# Nanobody swaps against a nucleotidyltransferase domain-containing protein

The target is a nucleotidyltransferase domain-containing protein from Cyanobacteriota.

Target sequence: MPSTQPRRKLLTILTPLREYLQQEYQERLDRIILFGSHARDEATDTSDIDVLIVLEDPVNASEELRRTSQFIAQLCLDHNLLISRLFMGRSRFETENSPLLRNIRSDGIVL

Starting nanobody, numbered sequentially along the chain: QVQLQESGGGLVQPGGSLRLSCAASGFKLSGNLMSWVRQAPEKGLEWVSTIGSLAGVTYYKDSVKGRFTVSRDNAKNTLYLQMNSLKPEDAAQYYCARVFFWSVKNRNPDIDLRGQGTQVTVSS

Co-folded model of the target and the binder:
Amino acid sequence: MPSTQPRRKLLTILTPLREYLQQEYQERLDRIILFGSHARDEATDTSDIDVLIVLEDPVNASEELRRTSQFIAQLCLDHNLLISRLFMGRSRFETENSPLLRNIRSDGIVL
Amino acid sequence: QVQLQESGGGLVQPGGSLRLSCAASGFKLSGNLMSWVRQAPEKGLEWVSTIGSLAGVTYYKDSVKGRFTVSRDNAKNTLYLQMNSLKPEDAAQYYCARVFFWSVKNRNPDIDLRGQGTQVTVSS
Repeated sequence: MPSTQPRRKLLTILTPLREYLQQEYQERLDRIILFGSHARDEATDTSDIDVLIVLEDPVNASEELRRTSQFIAQLCLDHNLLISRLFMGRSRFETENSPLLRNIRSDGIVL
Repeated sequence: QVQLQESGGGLVQPGGSLRLSCAASGFKLSGNLMSWVRQAPEKGLEWVSTIGSLAGVTYYKDSVKGRFTVSRDNAKNTLYLQMNSLKPEDAAQYYCARVFFWSVKNRNPDIDLRGQGTQVTVSS
């Protein structure tokens, strides 16, 4: 069934993203977690690739979205796909008890 | 040429301790998601622990949590598994593995590379 092979194809798309984030953030980069329909193996052709990017505190999500926008746009164009990224600090990720974060903690795929 | 080489296994009494080492060559451990897995005779591969690619966030199988500690020394490019309070059920061939990604839900690592392993035996 499609548990390993489709995820390997997805990882080849996500590998440049991980390398970019590692270079851009270095020691600030805490973890990258794939979530949403792709993490649950429920994605359709129109599903976004949802990634959570956890950084060392403090984190200004709007600033990090701007910083990464050109790379993400180019990556999306190169692969004809959409990537939706969410930035947050480690303290918020570890303490917030929202439905979103509960789902990420239960279903997420660590990169 | 990329390789992983495990060492540090041996015979130990119940309650004893061992530290396993995993030397990486041909690639850097930093930036790679790494796991320890183990296999007892006539059993499948069992996930033990995962350490994150960057900040070193750690995850453990419930039955070893509090007894085992995974760690990484980037300067020596070596992964460690400190095993304390060893039990007979911990006896197995232990492998370190580089993984593509690790699912929190399934806990099975998607292994890309592993070493030949090192044997841990716990005598009664």

All structures here are computed, so every effect on binding is a prediction rather than a measurement.

## Round 1: V104I

What happens when V104, in the binder's CDR3 loop, becomes isoleucine?

Prediction: V104I ranks better than the start and becomes the working design. Valine rests against target S106 and forms a backbone-to-backbone hydrogen bond with target G108. Isoleucine keeps both and also presses against target R105, G108 and V110. Its extra carbon probably lets it cover surface that valine cannot reach.

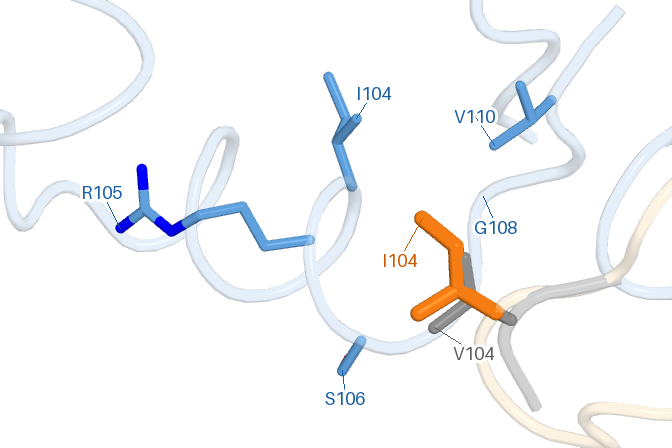
Binder V104I, with the old side chain in gray, the new one in orange, and target I104, R105, S106, G108 and V110 in blue. Only one of the repeated predictions is pictured each time, with dashes for its possible hydrogen bonds; the text counts only contacts that most of the models share.

## Round 2: N32Y+R107G

How does the binder fare with tyrosine at 32 in CDR1 and glycine at 107 in CDR3?

Prediction: With N32Y+R107G, predicted affinity is much higher, and both swaps join the working design. Binder residue 32 only grazes target R18, before and after, while residue 107 has no lasting contact in either form. The contacts do not explain the gain, and neither swap can be credited alone.

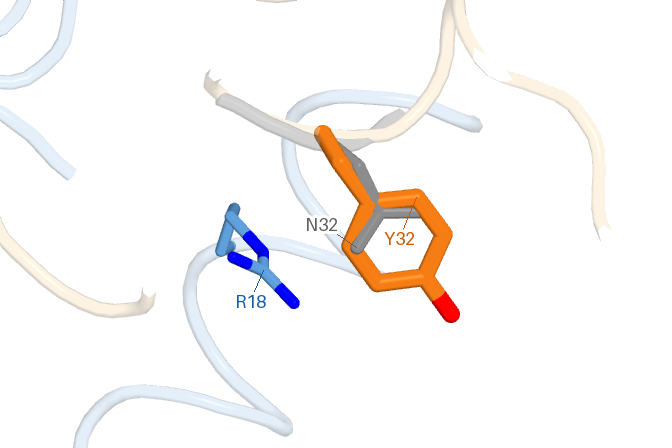
Binder N32Y beside target R18.

## Round 3: S103D

What does a negative charge do at binder position 103 in CDR3?

Prediction: S103D ranks far worse than the working design, so serine stays. Serine brushes target G108 and I109, whereas aspartate forms a salt bridge with target R7. Meanwhile, binder F101 loses contact with target L14. The new charge pair may not repay the cost of taking water away from aspartate and disturbing nearby nonpolar packing.

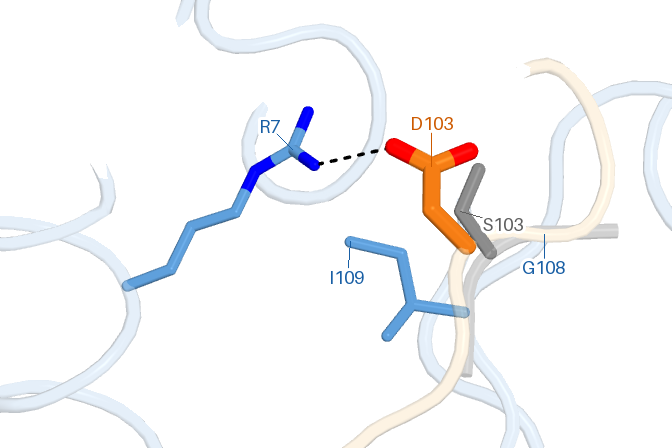
Binder S103D with target R7, G108 and I109.

## Round 4: D112L

What follows when the binder's D112, in CDR3, becomes leucine?

Prediction: D112L is less likely to bind, by the model, and is set aside. Neither side chain holds a contact with the target. Binder F100 gains contacts with target L14, T15 and R18, so the contacts offer no clear reason for the decline. Touching more of the target does not guarantee a better rank.

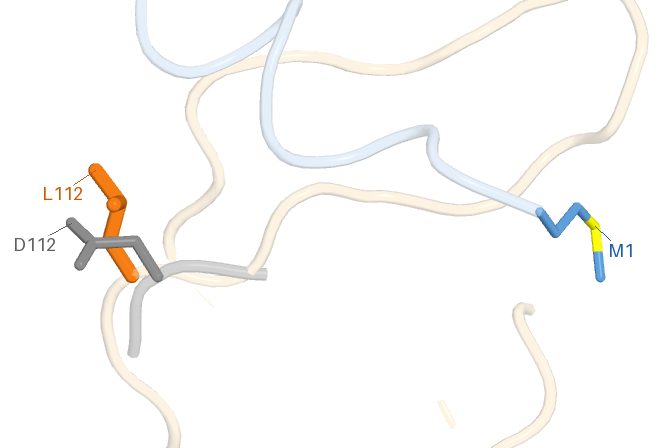
Binder D112L shown with target M1.

## Round 5: F100I

How does isoleucine compare with phenylalanine at binder position 100 in CDR3?

Prediction: Predicted affinity is much lower with F100I, and F100 is retained. Both side chains lie against target L11, but the variant loses the hydrogen bond from binder S53 to target Q22. The flat ring may seat the binder in a way that a smaller, branched side chain cannot, even though both are nonpolar.

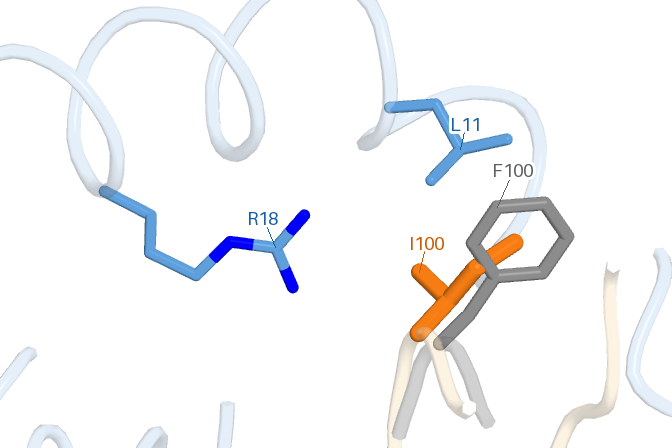
Binder F100I near target L11 and R18.

## Round 6: Y32Q+W102F

What if the binder takes glutamine at 32 in CDR1 and phenylalanine at 102 in CDR3?

Prediction: Y32Q+W102F ranks worse, and neither swap is kept. Glutamine gives up tyrosine's light touch on target R18. Phenylalanine preserves the backbone hydrogen bond with target V110 but lacks tryptophan's packing against it. Binder S53, L54 and F101 also lose their links to target Q22, Q26 and L14, respectively. Reduced aromatic surface may loosen the fit, though the two effects cannot be separated.

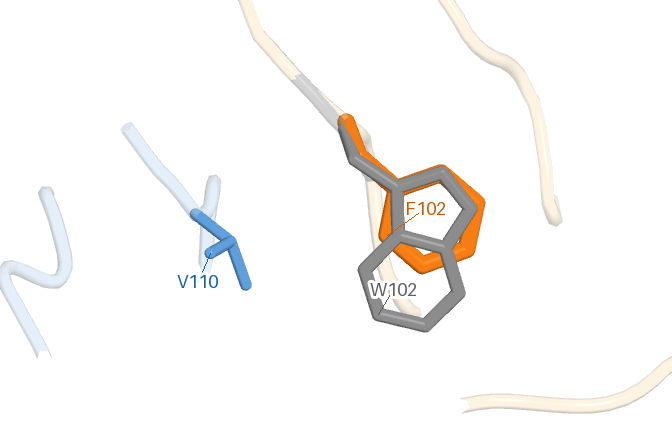
Binder W102F beside target V110.

## Round 7: V57N+L113F

What comes of pairing asparagine at 57 in the binder's CDR2 with phenylalanine at 113 in CDR3?

Prediction: By the model, V57N+L113F is far less likely to bind, so the working design stands. Valine sits against target D30 and R31, while asparagine instead hydrogen-bonds to the D30 backbone and to R31. Binder residue 113 has no stable target contact either way, and binder S53 loses its bond to target Q22. Trading packing for polar bonds may be costly here, but L113F could also contribute.

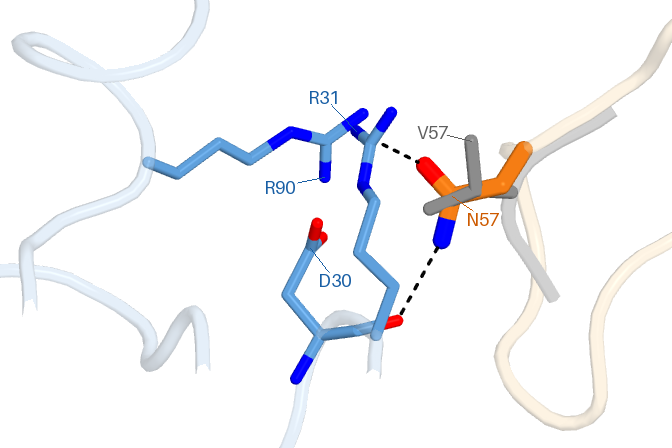
Binder V57N with target D30, R31 and R90.

## Round 8: K105L

What is the effect of leucine in place of the binder's K105 in CDR3?

Prediction: K105L lowers predicted affinity, and lysine remains. Both residues make a backbone-to-backbone hydrogen bond with target S106 and lean on target D107. The contacts do not distinguish them, but lysine's positive charge plausibly suits the acidic D107 better than a neutral side chain does.

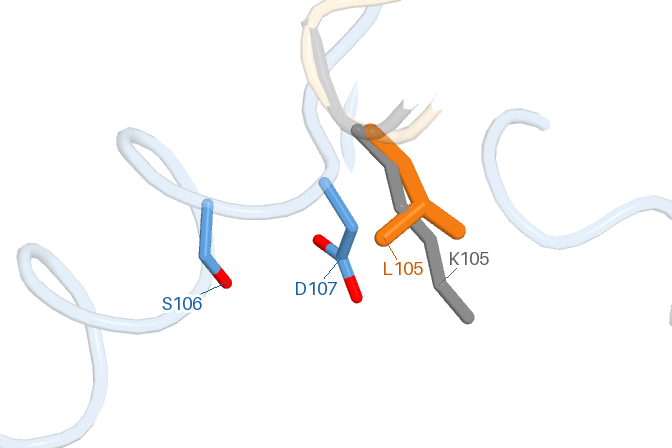
Binder K105L next to target S106 and D107.

## Round 9: L54I+I111L

How does the binder respond when L54 in CDR2 and I111 in CDR3 each become their isomer?

Prediction: L54I+I111L ranks far worse and is dropped. Binder residue 54 still meets target Q22 but exchanges target Q26 for L29. Binder residue 111 makes no persistent contact in either form, and binder F101 parts from target L14. Since size and charge are unchanged, side-chain branching seems to matter at one or both positions.

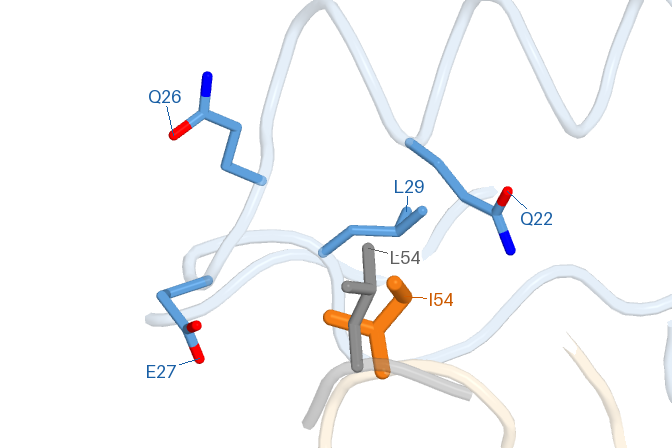
Binder L54I among target Q22, Q26, E27 and L29.

## Round 10: V57Q

What does glutamine do at binder position 57 in CDR2?

Prediction: V57Q has much lower predicted affinity, so valine stays. Close packing against target D30 and R31 fades to a glancing touch. Binder L54 leaves target Q26 and picks up target R31 and I32, while binder S53 loses its hydrogen bond to target Q22. A longer, polar side chain appears to unsettle the way CDR2 sits.

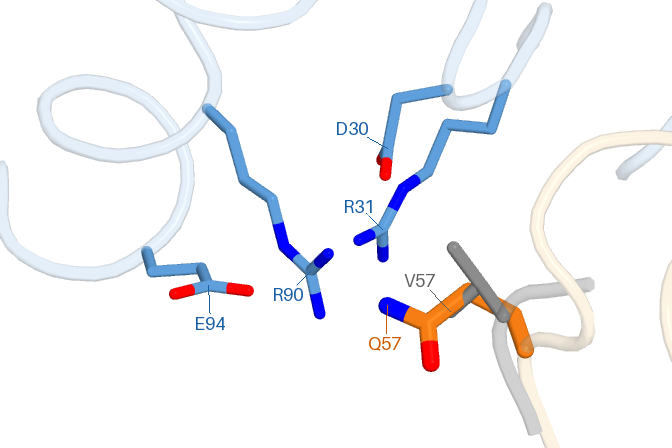
Binder V57Q with target D30, R31, R90 and E94.

## Round 11: D112Y

How does tyrosine fare at binder position 112 in CDR3?

Prediction: D112Y ranks far worse, and the working design keeps aspartate. Neither residue engages the target consistently, so the contacts leave the result unexplained. Because leucine also ranks worse here, aspartate's charge or small size may help indirectly, perhaps by supporting the loop's shape.

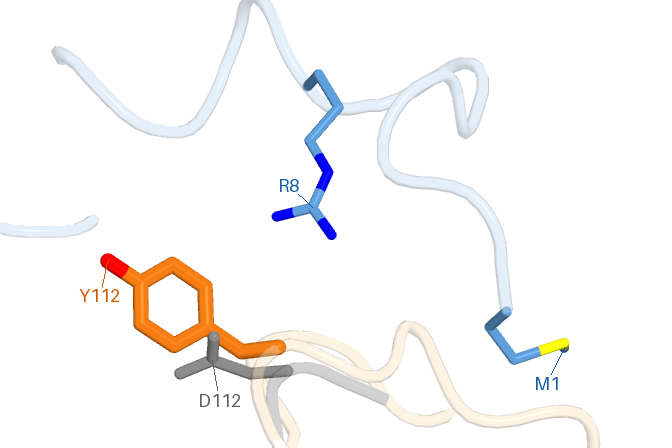
Binder D112Y shown with target M1 and R8.

## Round 12: S53R+S103D

What happens with arginine at 53 in the binder's CDR2 and aspartate at 103 in CDR3?

Prediction: S53R+S103D is much less likely to bind, by the model, and is not carried forward. Arginine replaces serine's hydrogen bond to target Q22 with one to the backbone of target L111, and it lies against target R18, bringing positive charges together. Aspartate again trades faint contact with target G108 and I109 for a salt bridge with target R7.

The binder also shifts on the target. The backbone of its F100 bonds to target R18, its F101 meets target R8, and its D110 forms a salt bridge with that same R8. Binder L54 and F101 lose target Q26 and L14, respectively. Repulsion may contribute, but S103D alone already ranks far worse, so the effect of S53R is uncertain.

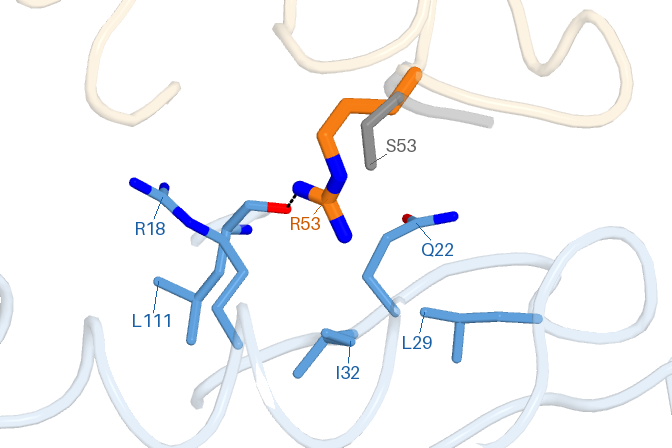
Binder S53R among target R18, Q22, L29, I32 and L111.

## Round 13: V57Y

What does an aromatic side chain do at binder position 57 in CDR2?

Prediction: Predicted affinity is lower for V57Y, and valine is kept. Tyrosine maintains the contacts with target D30 and R31 and adds target V110, so lost contacts do not account for the decline. Taken with the glutamine result, this suggests that the site prefers a compact, nonpolar side chain.

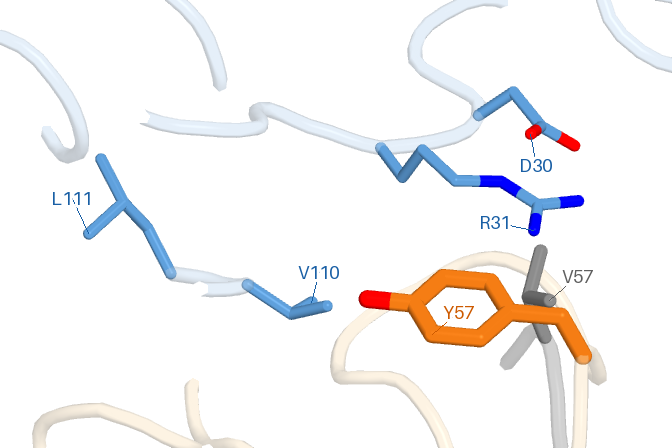
Binder V57Y with target D30, R31, V110 and L111.

## Round 14: N106T

What follows when the binder's N106, in CDR3, becomes threonine?

Prediction: N106T is more likely to bind, by the model, and enters the working design. Neither residue has a sustained contact with the target, so no direct interaction explains the gain. Threonine branches close to the backbone and might steady the loop beside binder I104 and K105, which do touch the target.

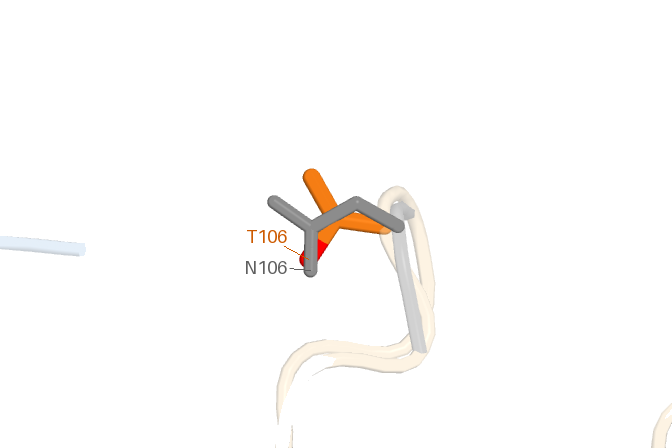
Binder N106T, with no target residue close enough to be drawn.

## Round 15: G31R

How does arginine compare with glycine at binder position 31 in CDR1?

Prediction: G31R ranks about the same, and the working design retains glycine. Both residues hydrogen-bond to target Q22 through their own backbone. That bond needs no particular side chain, which probably explains why adding a long, charged one makes so little difference.

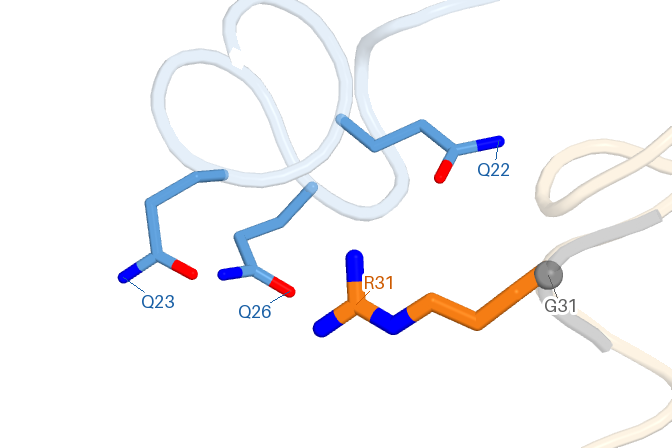
Binder G31R near target Q22, Q23 and Q26.

## Round 16: F101N

What is the effect of asparagine in place of the binder's F101 in CDR3?

Prediction: F101N ranks worse, so phenylalanine stays. The ring spans target R7, L11, L14, I109 and L111, a largely nonpolar patch, of which asparagine reaches only L11 and I109. The backbone of binder G31 gains a hydrogen bond to target R18, but this apparently cannot offset covering the patch with a smaller, polar group.

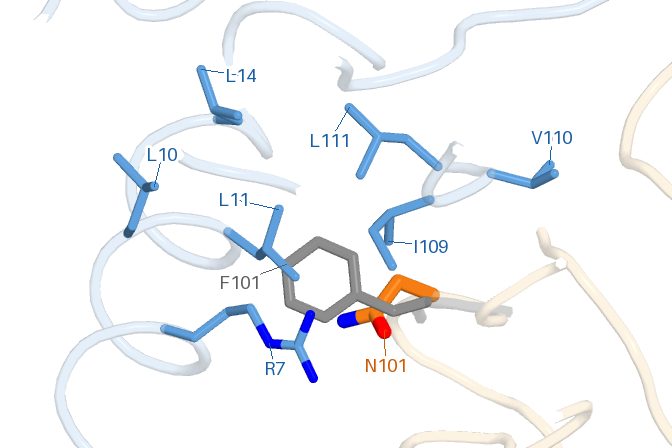
Binder F101N among target R7, L11, L14, I109 and L111.

## Round 17: A55N

What if the binder's A55, in CDR2, becomes asparagine?

Prediction: With A55N, predicted affinity is far lower, and alanine remains. Both residues nestle against target D30, and asparagine adds a hydrogen bond to its backbone. The contacts alone do not explain the drop. The larger amide may crowd the site or give up more favorable bonds with water.

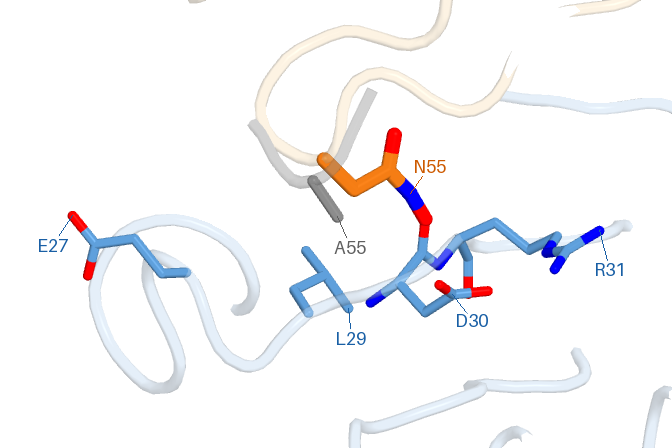
Binder A55N beside target E27, L29, D30 and R31.

## Round 18: G31P

How does the binder respond to proline at 31 in CDR1?

Prediction: G31P is about as likely to bind as the working design, by the model, and is not adopted. The backbone hydrogen bond to target Q22 survives, although proline is much more rigid than glycine. As with arginine, the backbone seems to supply what matters at this position.

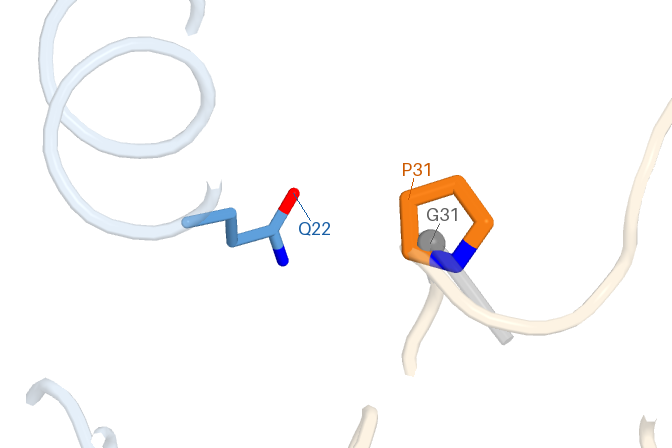
Binder G31P next to target Q22.

## Round 19: I104Y

What does tyrosine do in place of the binder's I104 in CDR3?

Prediction: I104Y leaves predicted affinity essentially unchanged, and isoleucine stays. Tyrosine keeps the backbone bond with target G108 and the packing against target R105, G108 and V110, while exchanging target S106 for I33. Both residues reach more of the target than valine does, which may be why they serve similarly.

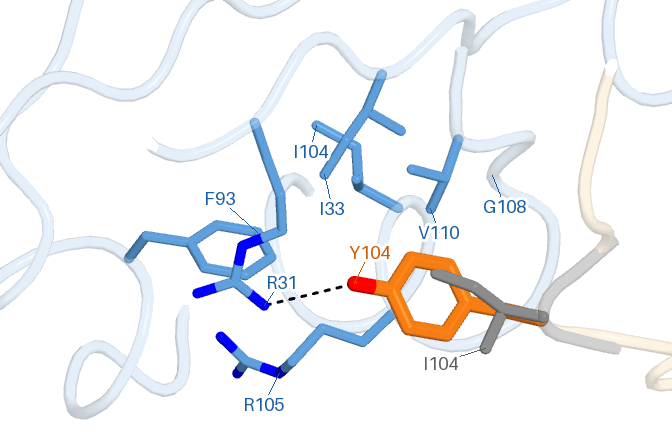
Binder I104Y with target I33, R105, G108 and V110.

## The final design: N32Y+V104I+N106T+R107G

The best design of the series carries the swaps from rounds 1, 2 and 14, and it ranks far better than the start. Its interface is modelled with confidence, though real binding is untested.

Final sequence: QVQLQESGGGLVQPGGSLRLSCAASGFKLSGYLMSWVRQAPEKGLEWVSTIGSLAGVTYYKDSVKGRFTVSRDNAKNTLYLQMNSLKPEDAAQYYCARVFFWSIKTGNPDIDLRGQGTQVTVSS

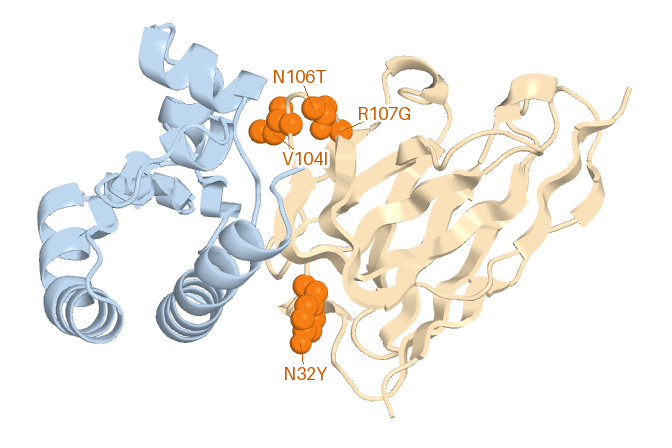
The whole final complex, with the target in pale blue, the binder in pale orange and the side chains that differ from the start as orange spheres.

## What this target wants from a binder

The predictions favor a CDR3 that combines backbone hydrogen bonds with large nonpolar side chains. Binder W102, I104 and K105 pair their backbones with target V110, G108 and S106, respectively. Aromatic rings are preferred at binder 100, against target L11, and at binder 101, across target R7, L11, L14, I109 and L111. Binder 104 does better with more reach than valine offers, whether from isoleucine or tyrosine, and lysine at 105 outranks leucine beside target D107. Support for tryptophan at 102 comes only from a paired swap.

In CDR2, the predictions favor a close fit, with compact, nonpolar A55 against target D30 and V57 against target D30 and R31. In the final model, binder S53 hydrogen-bonds to target Q22, binder L54 lies against target Q22 and Q26, and binder Y59 hydrogen-bonds to target R31. In CDR1, binder L33 rests on target V110 and L111, while binder 31 contacts the target through its backbone and tolerates glycine, arginine or proline.

Binder residues with little or no direct contact also count: the predictions favor T106, D112 and the combination of Y32 with G107. They argue against aspartate at 103, larger or more polar side chains at 55 and 57, leucine or tyrosine at 112, and removing the rings at 100 and 101. An added hydrogen bond or salt bridge is not enough reason to keep a swap, since several variants gain one and still have lower predicted affinity.